The surface this small binder has to cover is mixed: greasy patches on helices, a strand the binder can line up beside, and a few charged or polar side chains around them. The target is urease from a eukaryote, perhaps only one domain of it, and the binder is a 90-residue miniprotein. Nothing here has been tested in a lab: the structures are predicted, and each effect is judged by how well a structure prediction model rates the interface.

Target sequence: MKLSPREVEKLSLHNAGYLAQKRLARGLQLNYTEAVALIATQILEFVRDGDKTVAELMDLGKQLLGRRQVLPAVPHLLHTVQVEGTFPDGTKLITVHDAIASEDGNLKLALHGSFLPGRE
Starting binder sequence: GSSFFSFPSFSFRLGGVIITFPPGEFSSEEDIESFIEKYNLTKEEREAFLEGYEELEEAAEDRDASDEEIMEVLQEFSEILEAIYRRRRQ

Structure prediction before any mutation:
Amino acid sequence: MKLSPREVEKLSLHNAGYLAQKRLARGLQLNYTEAVALIATQILEFVRDGDKTVAELMDLGKQLLGRRQVLPAVPHLLHTVQVEGTFPDGTKLITVHDAIASEDGNLKLALHGSFLPGRE
Amino acid sequence: GSSFFSFPSFSFRLGGVIITFPPGEFSSEEDIESFIEKYNLTKEEREAFLEGYEELEEAAEDRDASDEEIMEVLQEFSEILEAIYRRRRQ
């Protein structure tokens, strides 16, 4: 099996998102690149789950991380994130505006698919 | 610069993710002088901020930049801002 350069790049993004989830679960504030990777990979996980529209994913993306989950400069740098998602009917662009707009994120959504969901 | 709001505009592509600069806070009303005054930047902070933003623009224009190189430049710029905000925490 041979991966294209684009496919290799997506694997790196996934690894960064997975590491960011572990740091978030430890109660650490995420830096800029960790926050971007977490938001992008979680949106892609929910696309793969297959039960949400683009509009629902845009709204979900705003719920993942709040100001308390990231370093102080991150909300100012991470204003808009656009993620390309592959749906059964084609590739669509999911645009998340004001990605970090609340005080707290929804950690159940942010940690979806991590080792922690197996715990009560 | 050449932008209407004094911050040049550009975008990065990292795999399937697109990141656009300037971020919303800088893009509509802020110019460089307004940012400097708002946060009372030292000469050193101002120089680091301007150089860092220029490096972001250069990286966005570099067709040969890897995702790792782009993430590094983004992370470096974010650290400049983190240092500025840290000194003004409280």

On the target, L13, Y32, V36 and L77 lie in helices and offer mostly nonpolar ground. Residues H79 to E84 form the strand, ending in a negative charge. The binder meets this surface with its first two strands, the loop after them, and its third helix. The starting design is the first current lead.

Suppose the first variant makes four changes: F21L on strand 2, G24K and E25A in the loop, and L74N on helix 3. In the lead, F21 lightly touches target Y32 and L77, G24 sits near H79, E25 hydrogen-bonds to H76 and rests on it, and L74 lies against Y32. Is the swap expected to help?

It scores below the lead, so the lead stays. L21 now meets T80, K24 meets H79, A25 meets L77, and N74 keeps Y32. The binder also shifts, losing the R13 salt bridge with E84 and backbone hydrogen bonds from G16 and I18. Alanine has no polar side chain to replace E25's bond to H76, which may contribute, but four changes moved together.

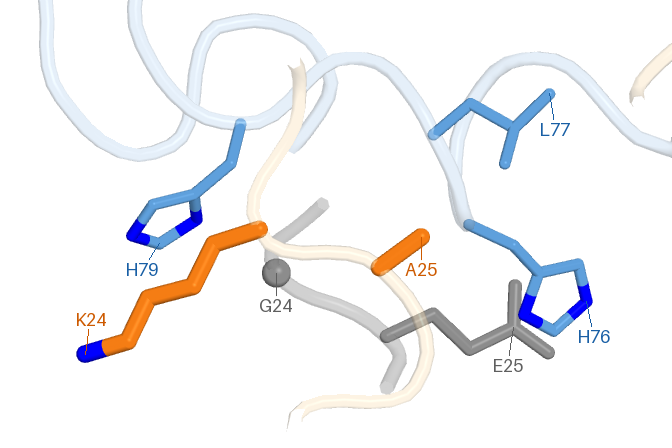
E25A and G24K near target residues H76, L77 and H79, with the old side chains in gray, the new ones in orange, the target in blue, and the old binder laid onto the new pose. Dashes in these pictures mark polar contacts in a single prediction; the text follows the consensus of the predictions, so the two can differ.

Now keep F21L but pair it with P22Y, also on strand 2, and with E82N and A83E on helix 3. P22 and A83 have no steady target contact. E82 lies against L71, P72 and A73, and its side chain hydrogen-bonds to the backbone of A73 and V74. What happens?

The predicted effect is positive, and this variant becomes the current lead. In a shifted pose, L21 settles against Y32, V36 and V81. Y22 packs on T80 and Q82, hydrogen-bonds to Q82, and pairs through its backbone with H79 and T80. N82 keeps L71 and the A73 backbone, while E83 touches nothing. A greasy leucine plausibly suits V36 and V81, though the same F21L sat in the weaker variant before, so its setting matters.

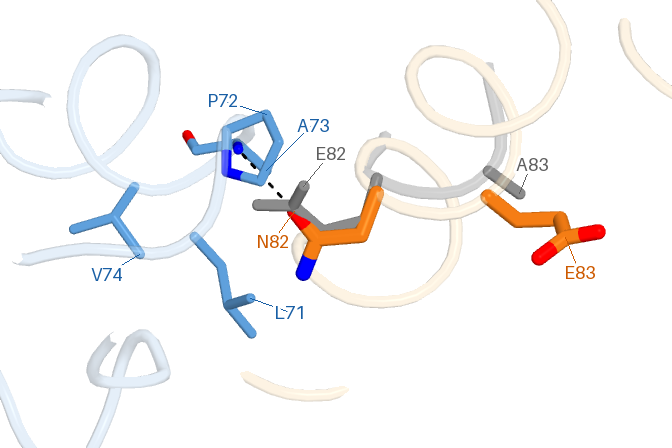
E82N and A83E beside target residues L71, P72, A73 and V74.

I18 on strand 2 now lies against the target's E84. What if it becomes arginine, I18R, alongside F77M and E79D on helix 3? F77 packs on L77, and E79 touches nothing.

The modelled interaction comes out about level, and the lead is kept. R18 stays against E84 and adds a backbone hydrogen bond to it, M77 still covers L77, and D79 remains idle. Elsewhere, E25 loses its contact with H76, which might offset any benefit from placing a positive charge near E84.

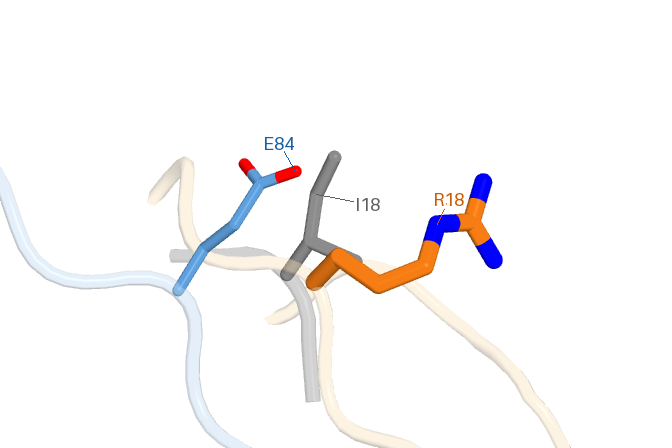
I18R beside target residue E84.

Would I18R fare differently in other company? This variant joins it to A48E and L56M, both on helix 2, where neither original residue reaches the target. I18 starts, as before, against E84.

This time the modelled interaction gets stronger, and all three changes enter the lead. R18 again packs on E84 and hydrogen-bonds to it through its backbone, while E48 and M56 stay clear of the target. Opposite charges at R18 and E84 are a likely attraction, but the level result just before means that I18R cannot claim the gain alone.

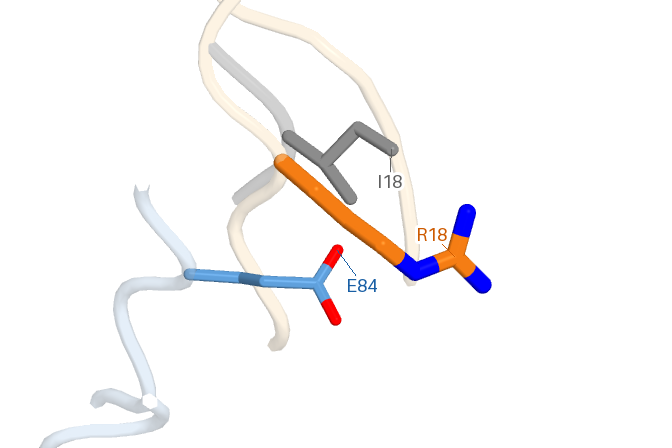
I18R beside target residue E84, in the variant with A48E and L56M.

Next come Y53R on helix 2, with D67S and Y85L on helix 3. Y53 and D67 have no steady contact in the current lead, whereas Y85 spreads over P72, A73 and H76. Can the binder afford to give up that large aromatic ring?

Apparently so: the variant scores above the lead and replaces it. L85 keeps only P72, while neighboring N82 picks up A73. R53 and S67 touch nothing. With fewer contacts at position 85, the contacts do not explain the gain.

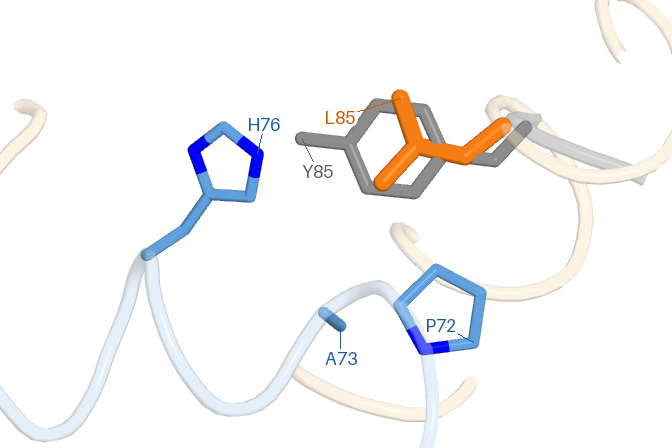
Y85L near target residues P72, A73 and H76.

Return to the loop. E25 hydrogen-bonds to H76 and packs on it. Try E25A again, now with N40R and R63P, two loop changes at positions that do not touch the target. How much could this matter?

A great deal, by prediction: the variant falls far below the lead, which stands. A25 still rests on H76 and bonds to it through its backbone, but P23 loses both its packing on L77 and its backbone bond to H79. R40 and P63 remain out of contact. Losing the polar side chain at position 25 may be part of the cause.

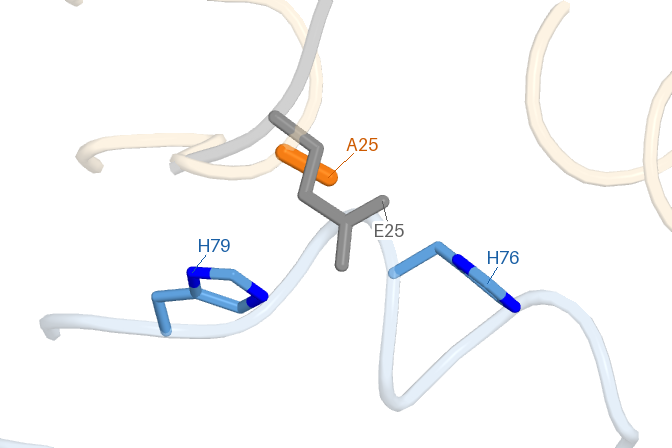
E25A beside target residues H76 and H79.

What if three contacting residues change at once? R13L removes the residue that forms a salt bridge with E84. L21A trims the leucine packed on Y32, V36 and V81. Q75F replaces a side chain that packs on N31 and hydrogen-bonds to T33 and to the backbone of Y32 and T33.

The modelled interaction gets much weaker, so the lead is unchanged. L13 reaches nothing, A21 only grazes Y32, and F75 only grazes N31. I19 gains V36, but backbone bonds from R18 to E84 and from P23 to H79 disappear. Each newcomer probably lacks what its site used: charge, bulk or polarity.

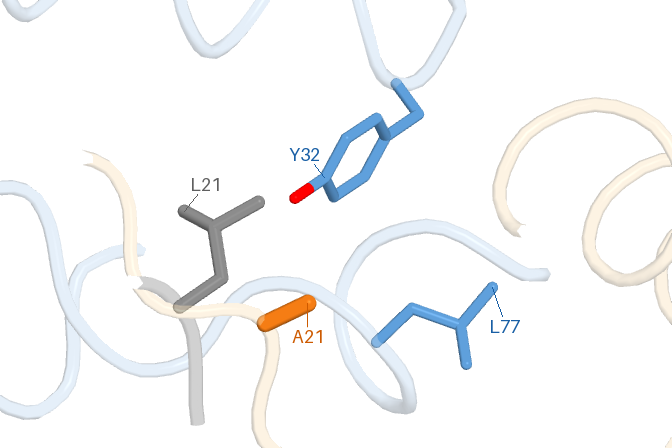
L21A near target residues Y32 and L77, with the old binder laid onto the new pose.

Could smaller or plainer residues serve in R18N, Y22L and Q75V? R18 packs on E84 and bonds to it through its backbone. Y22 packs on T80 and has backbone bonds to H79 and T80. Q75 holds the same polar contacts as before.

This set is expected to hurt badly, and the lead remains. N18 keeps its contacts, and L22 keeps T80 but not H79. V75 merely brushes T33, P23 loses L77 and H79, and M71 loses V36. Valine cannot make glutamine's side-chain hydrogen bonds, a likely part of the loss.

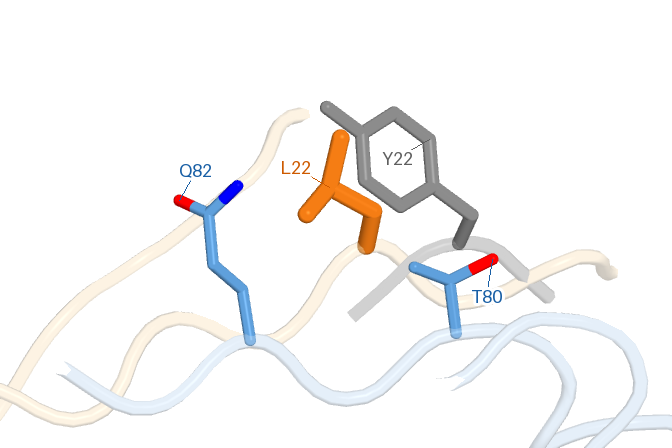
Y22L beside target residues T80 and Q82.

Now consider L14D, P23G and M71Y. L14, on strand 1, packs on the target's L13. P23 packs on L77 and has a backbone bond to H79. M71, on helix 3, covers Y32, T33 and V36. Would you accept these trades?

The prediction does not, by a wide margin, and the lead holds. D14 and G23 barely reach L13 and H79, and Y71 keeps only T33. Y22 and Q75 also lose hydrogen bonds. A charged aspartate is probably a poor partner for greasy L13, though its share of the damage is unknown.

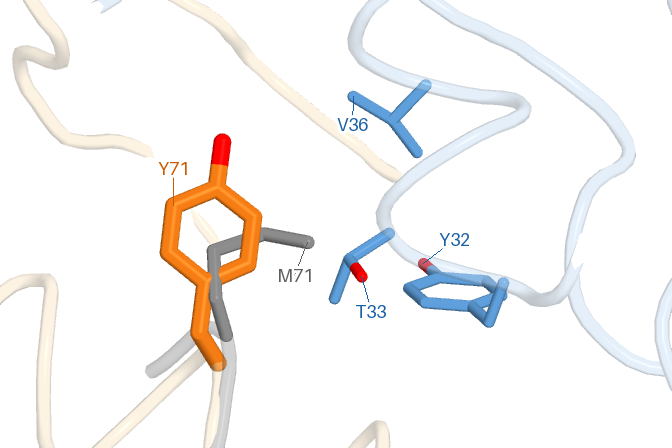
M71Y near target residues Y32, T33 and V36.

What about L14A, R18P and L21H? The starting contacts are familiar: L14 on L13, R18 on E84 with a backbone bond, and L21 on Y32, V36 and V81.

The variant lands far below the lead and is dropped. A14, P18 and H21 make only glancing contacts, the last with Y32 and T80. The binder shifts, V17 lets go of L44, and Y22 loses its backbone bonds to H79 and T80. Alanine is smaller than leucine and histidine more polar, so both probably fill greasy sites less well.

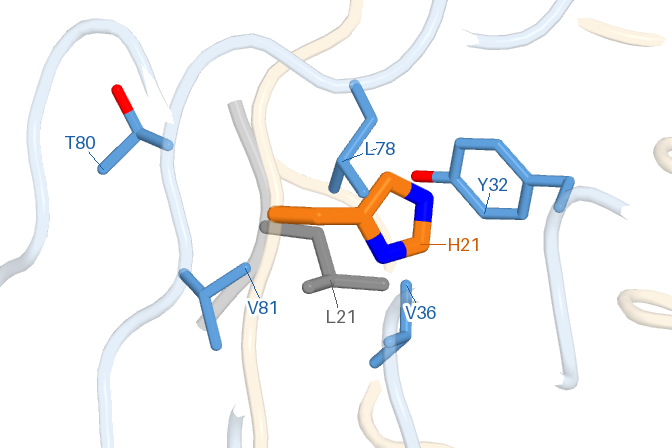
L21H near target residues Y32, V36, L78, T80 and V81.

Helix 3 offers another test: S78P, L81F and L85V. S78 packs on Y32, L81 on A73 and L77, and L85 on P72. Does more bulk in the middle help?

The predicted effect is strongly negative, and the lead stays put. P78 touches Y32 and L77, and V85 keeps P72. F81 moves onto P72, A73 and H76 but leaves L77, perhaps because its ring is larger than leucine. P23 loses L77 and H79 as well.

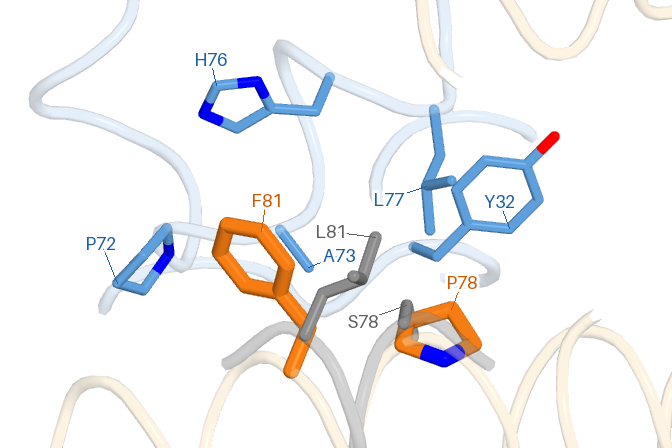
L81F and S78P near target residues Y32, P72, A73, H76 and L77.

Can a variant keep its key hydrogen bonds and still suffer? Take G15P and F26Y in loops, with Q75E and S78A on helix 3. G15 lightly touches E9, K10 and L13, F26 packs on H76 and L77, Q75 bonds around Y32 and T33, and S78 sits on Y32.

It can: this variant is predicted to be much weaker, and the lead survives. E75 keeps all of Q75's hydrogen bonds and R18 even gains a salt bridge with E84. Yet Y26 loses its target contacts, A78 barely touches A73 and L77, and P15 stays marginal. P23 and E25 lose contacts too. Tyrosine's added polarity may suit L77 less well than phenylalanine.

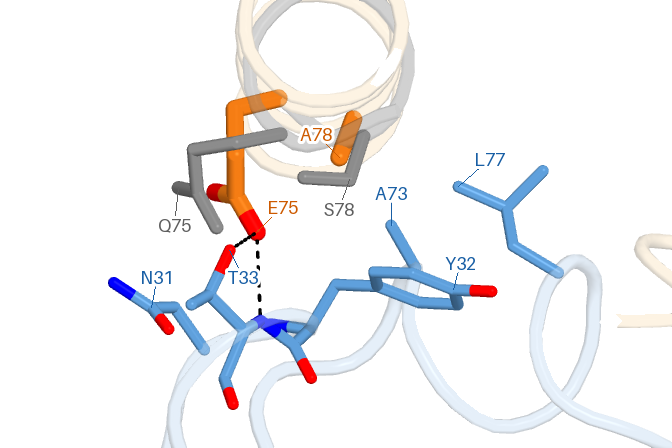
Q75E and S78A near target residues N31, Y32, T33, A73 and L77.

Consider a gentler change at position 14, L14V, with M71E and L74W on helix 3. L14 packs on L13, M71 on Y32, T33 and V36, and L74 on Y32. Which way does this go?

Steeply down in the model, leaving the lead in place. V14 holds L13 and adds E9, and W74 keeps Y32, but E71 only grazes T33. L21 loses V81, and Y22 loses its backbone bonds to H79 and T80. A charged glutamate is likely a poor match for nonpolar V36.

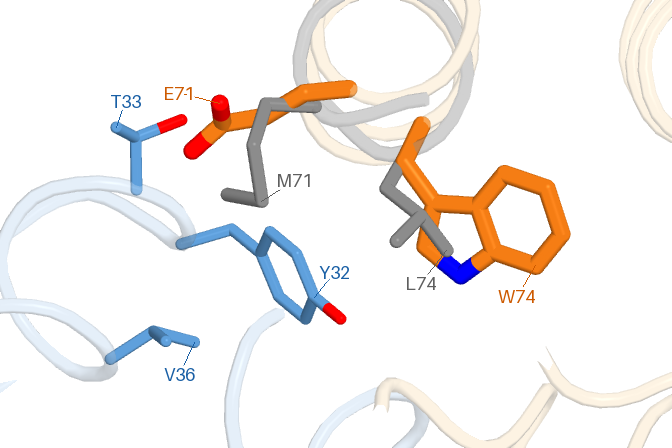
M71E and L74W near target residues Y32, T33 and V36.

How much hangs on N82, which packs on L71 and A73 and bonds to A73's backbone? Here N82T comes with I80L and R87A, two helix 3 changes at positions without steady contacts.

Little, it seems: the variant scores about even with the lead, which is retained. T82 has only light contact with L71, P72 and A73, and the hydrogen bond is gone. L85 gains A73, which may make up some of the difference. L80 and A87 touch nothing.

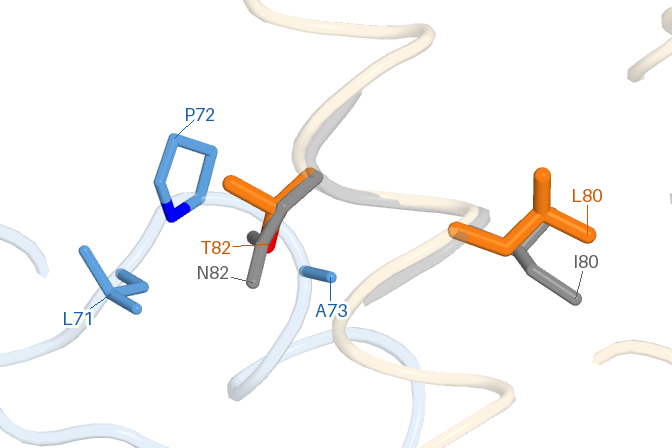
N82T and I80L near target residues L71, P72 and A73.

If E25 matters, will a shorter acid do? This variant pairs E25D with R63P, R86E and R87K. E25 holds H76, while the three arginines lack steady contacts.

The modelled interaction is practically unchanged, and the lead stays. D25 packs on H76, bonds to it through both side chain and backbone, and reaches H79 too. E86 brushes P72. Aspartate keeps glutamate's negative charge, a plausible reason it is tolerated. R63P, present in an earlier heavy loss, does no visible harm here.

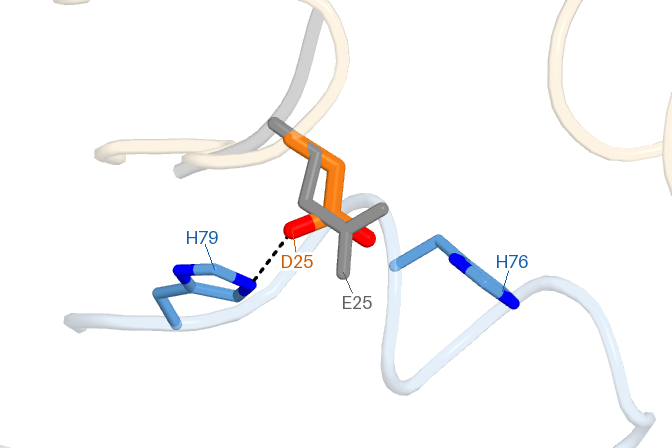
E25D beside target residues H76 and H79.

Finally, what of L21A with F77M and S78A? L21 packs on Y32, V36 and V81, F77 on L77, and S78 on Y32.

The variant scores far below the lead. A21 and A78 make only faint contacts, while M77 still covers L77. R18 loses its backbone bond to E84, Y22 its packing on T80, and P23 its packing on L77. Alanine is probably too small to fill leucine's place at position 21.

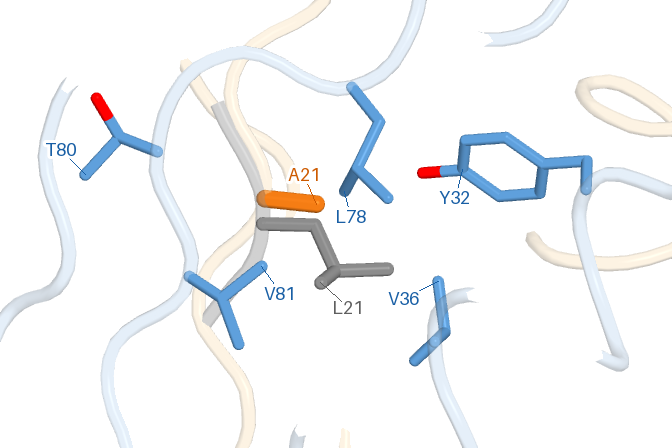
L21A near target residues Y32, V36, L78, T80 and V81.

The best design overall is therefore the lead set by Y53R, D67S and Y85L, which also carries the two earlier sets of gains. It is predicted to be far better than the start.

Final binder sequence: GSSFFSFPSFSFRLGGVRITLYPGEFSSEEDIESFIEKYNLTKEEREEFLEGREEMEEAAEDRDASSEEIMEVLQEFSEILNEILRRRRQ

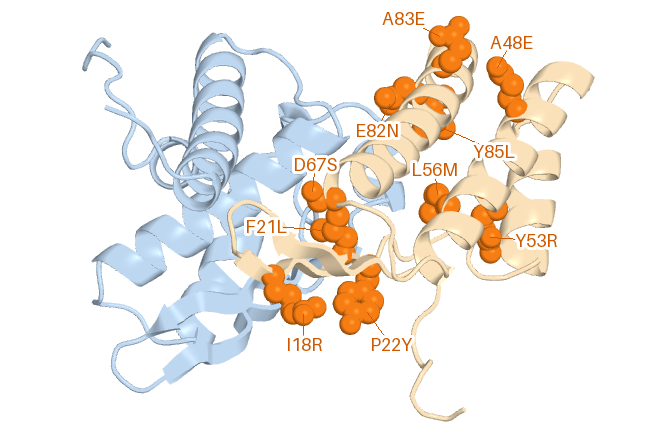
The whole final complex, with the target in pale blue, the binder in pale orange, and side chains that differ from the start as orange spheres.

What does this target want from a binder? The predictions favor greasy side chains of the right size on its nonpolar helices: leucine at 14 against L13, leucine at 21 against Y32, V36 and V81, and methionine at 71 over Y32, T33 and V36. Smaller, polar or charged substitutes there all appear in heavily weakened variants. Along the strand, they favor tyrosine at 22 and arginine at 13 and 18, near E84. In the loop, keep proline at 23 and an acid at 25 facing H76; aspartate looks as good as glutamate, while alanine appears only in losing sets. On helix 3, glutamine at 75 is the safest choice, since even glutamate, with its bonds intact, came in a losing set. Serine at 78 also looks worth keeping, while position 82 seems more forgiving. Avoid trimming the greasy contacts or putting charge on them. Because changes always came in groups, treat each of these as a lead to test singly, not a settled rule.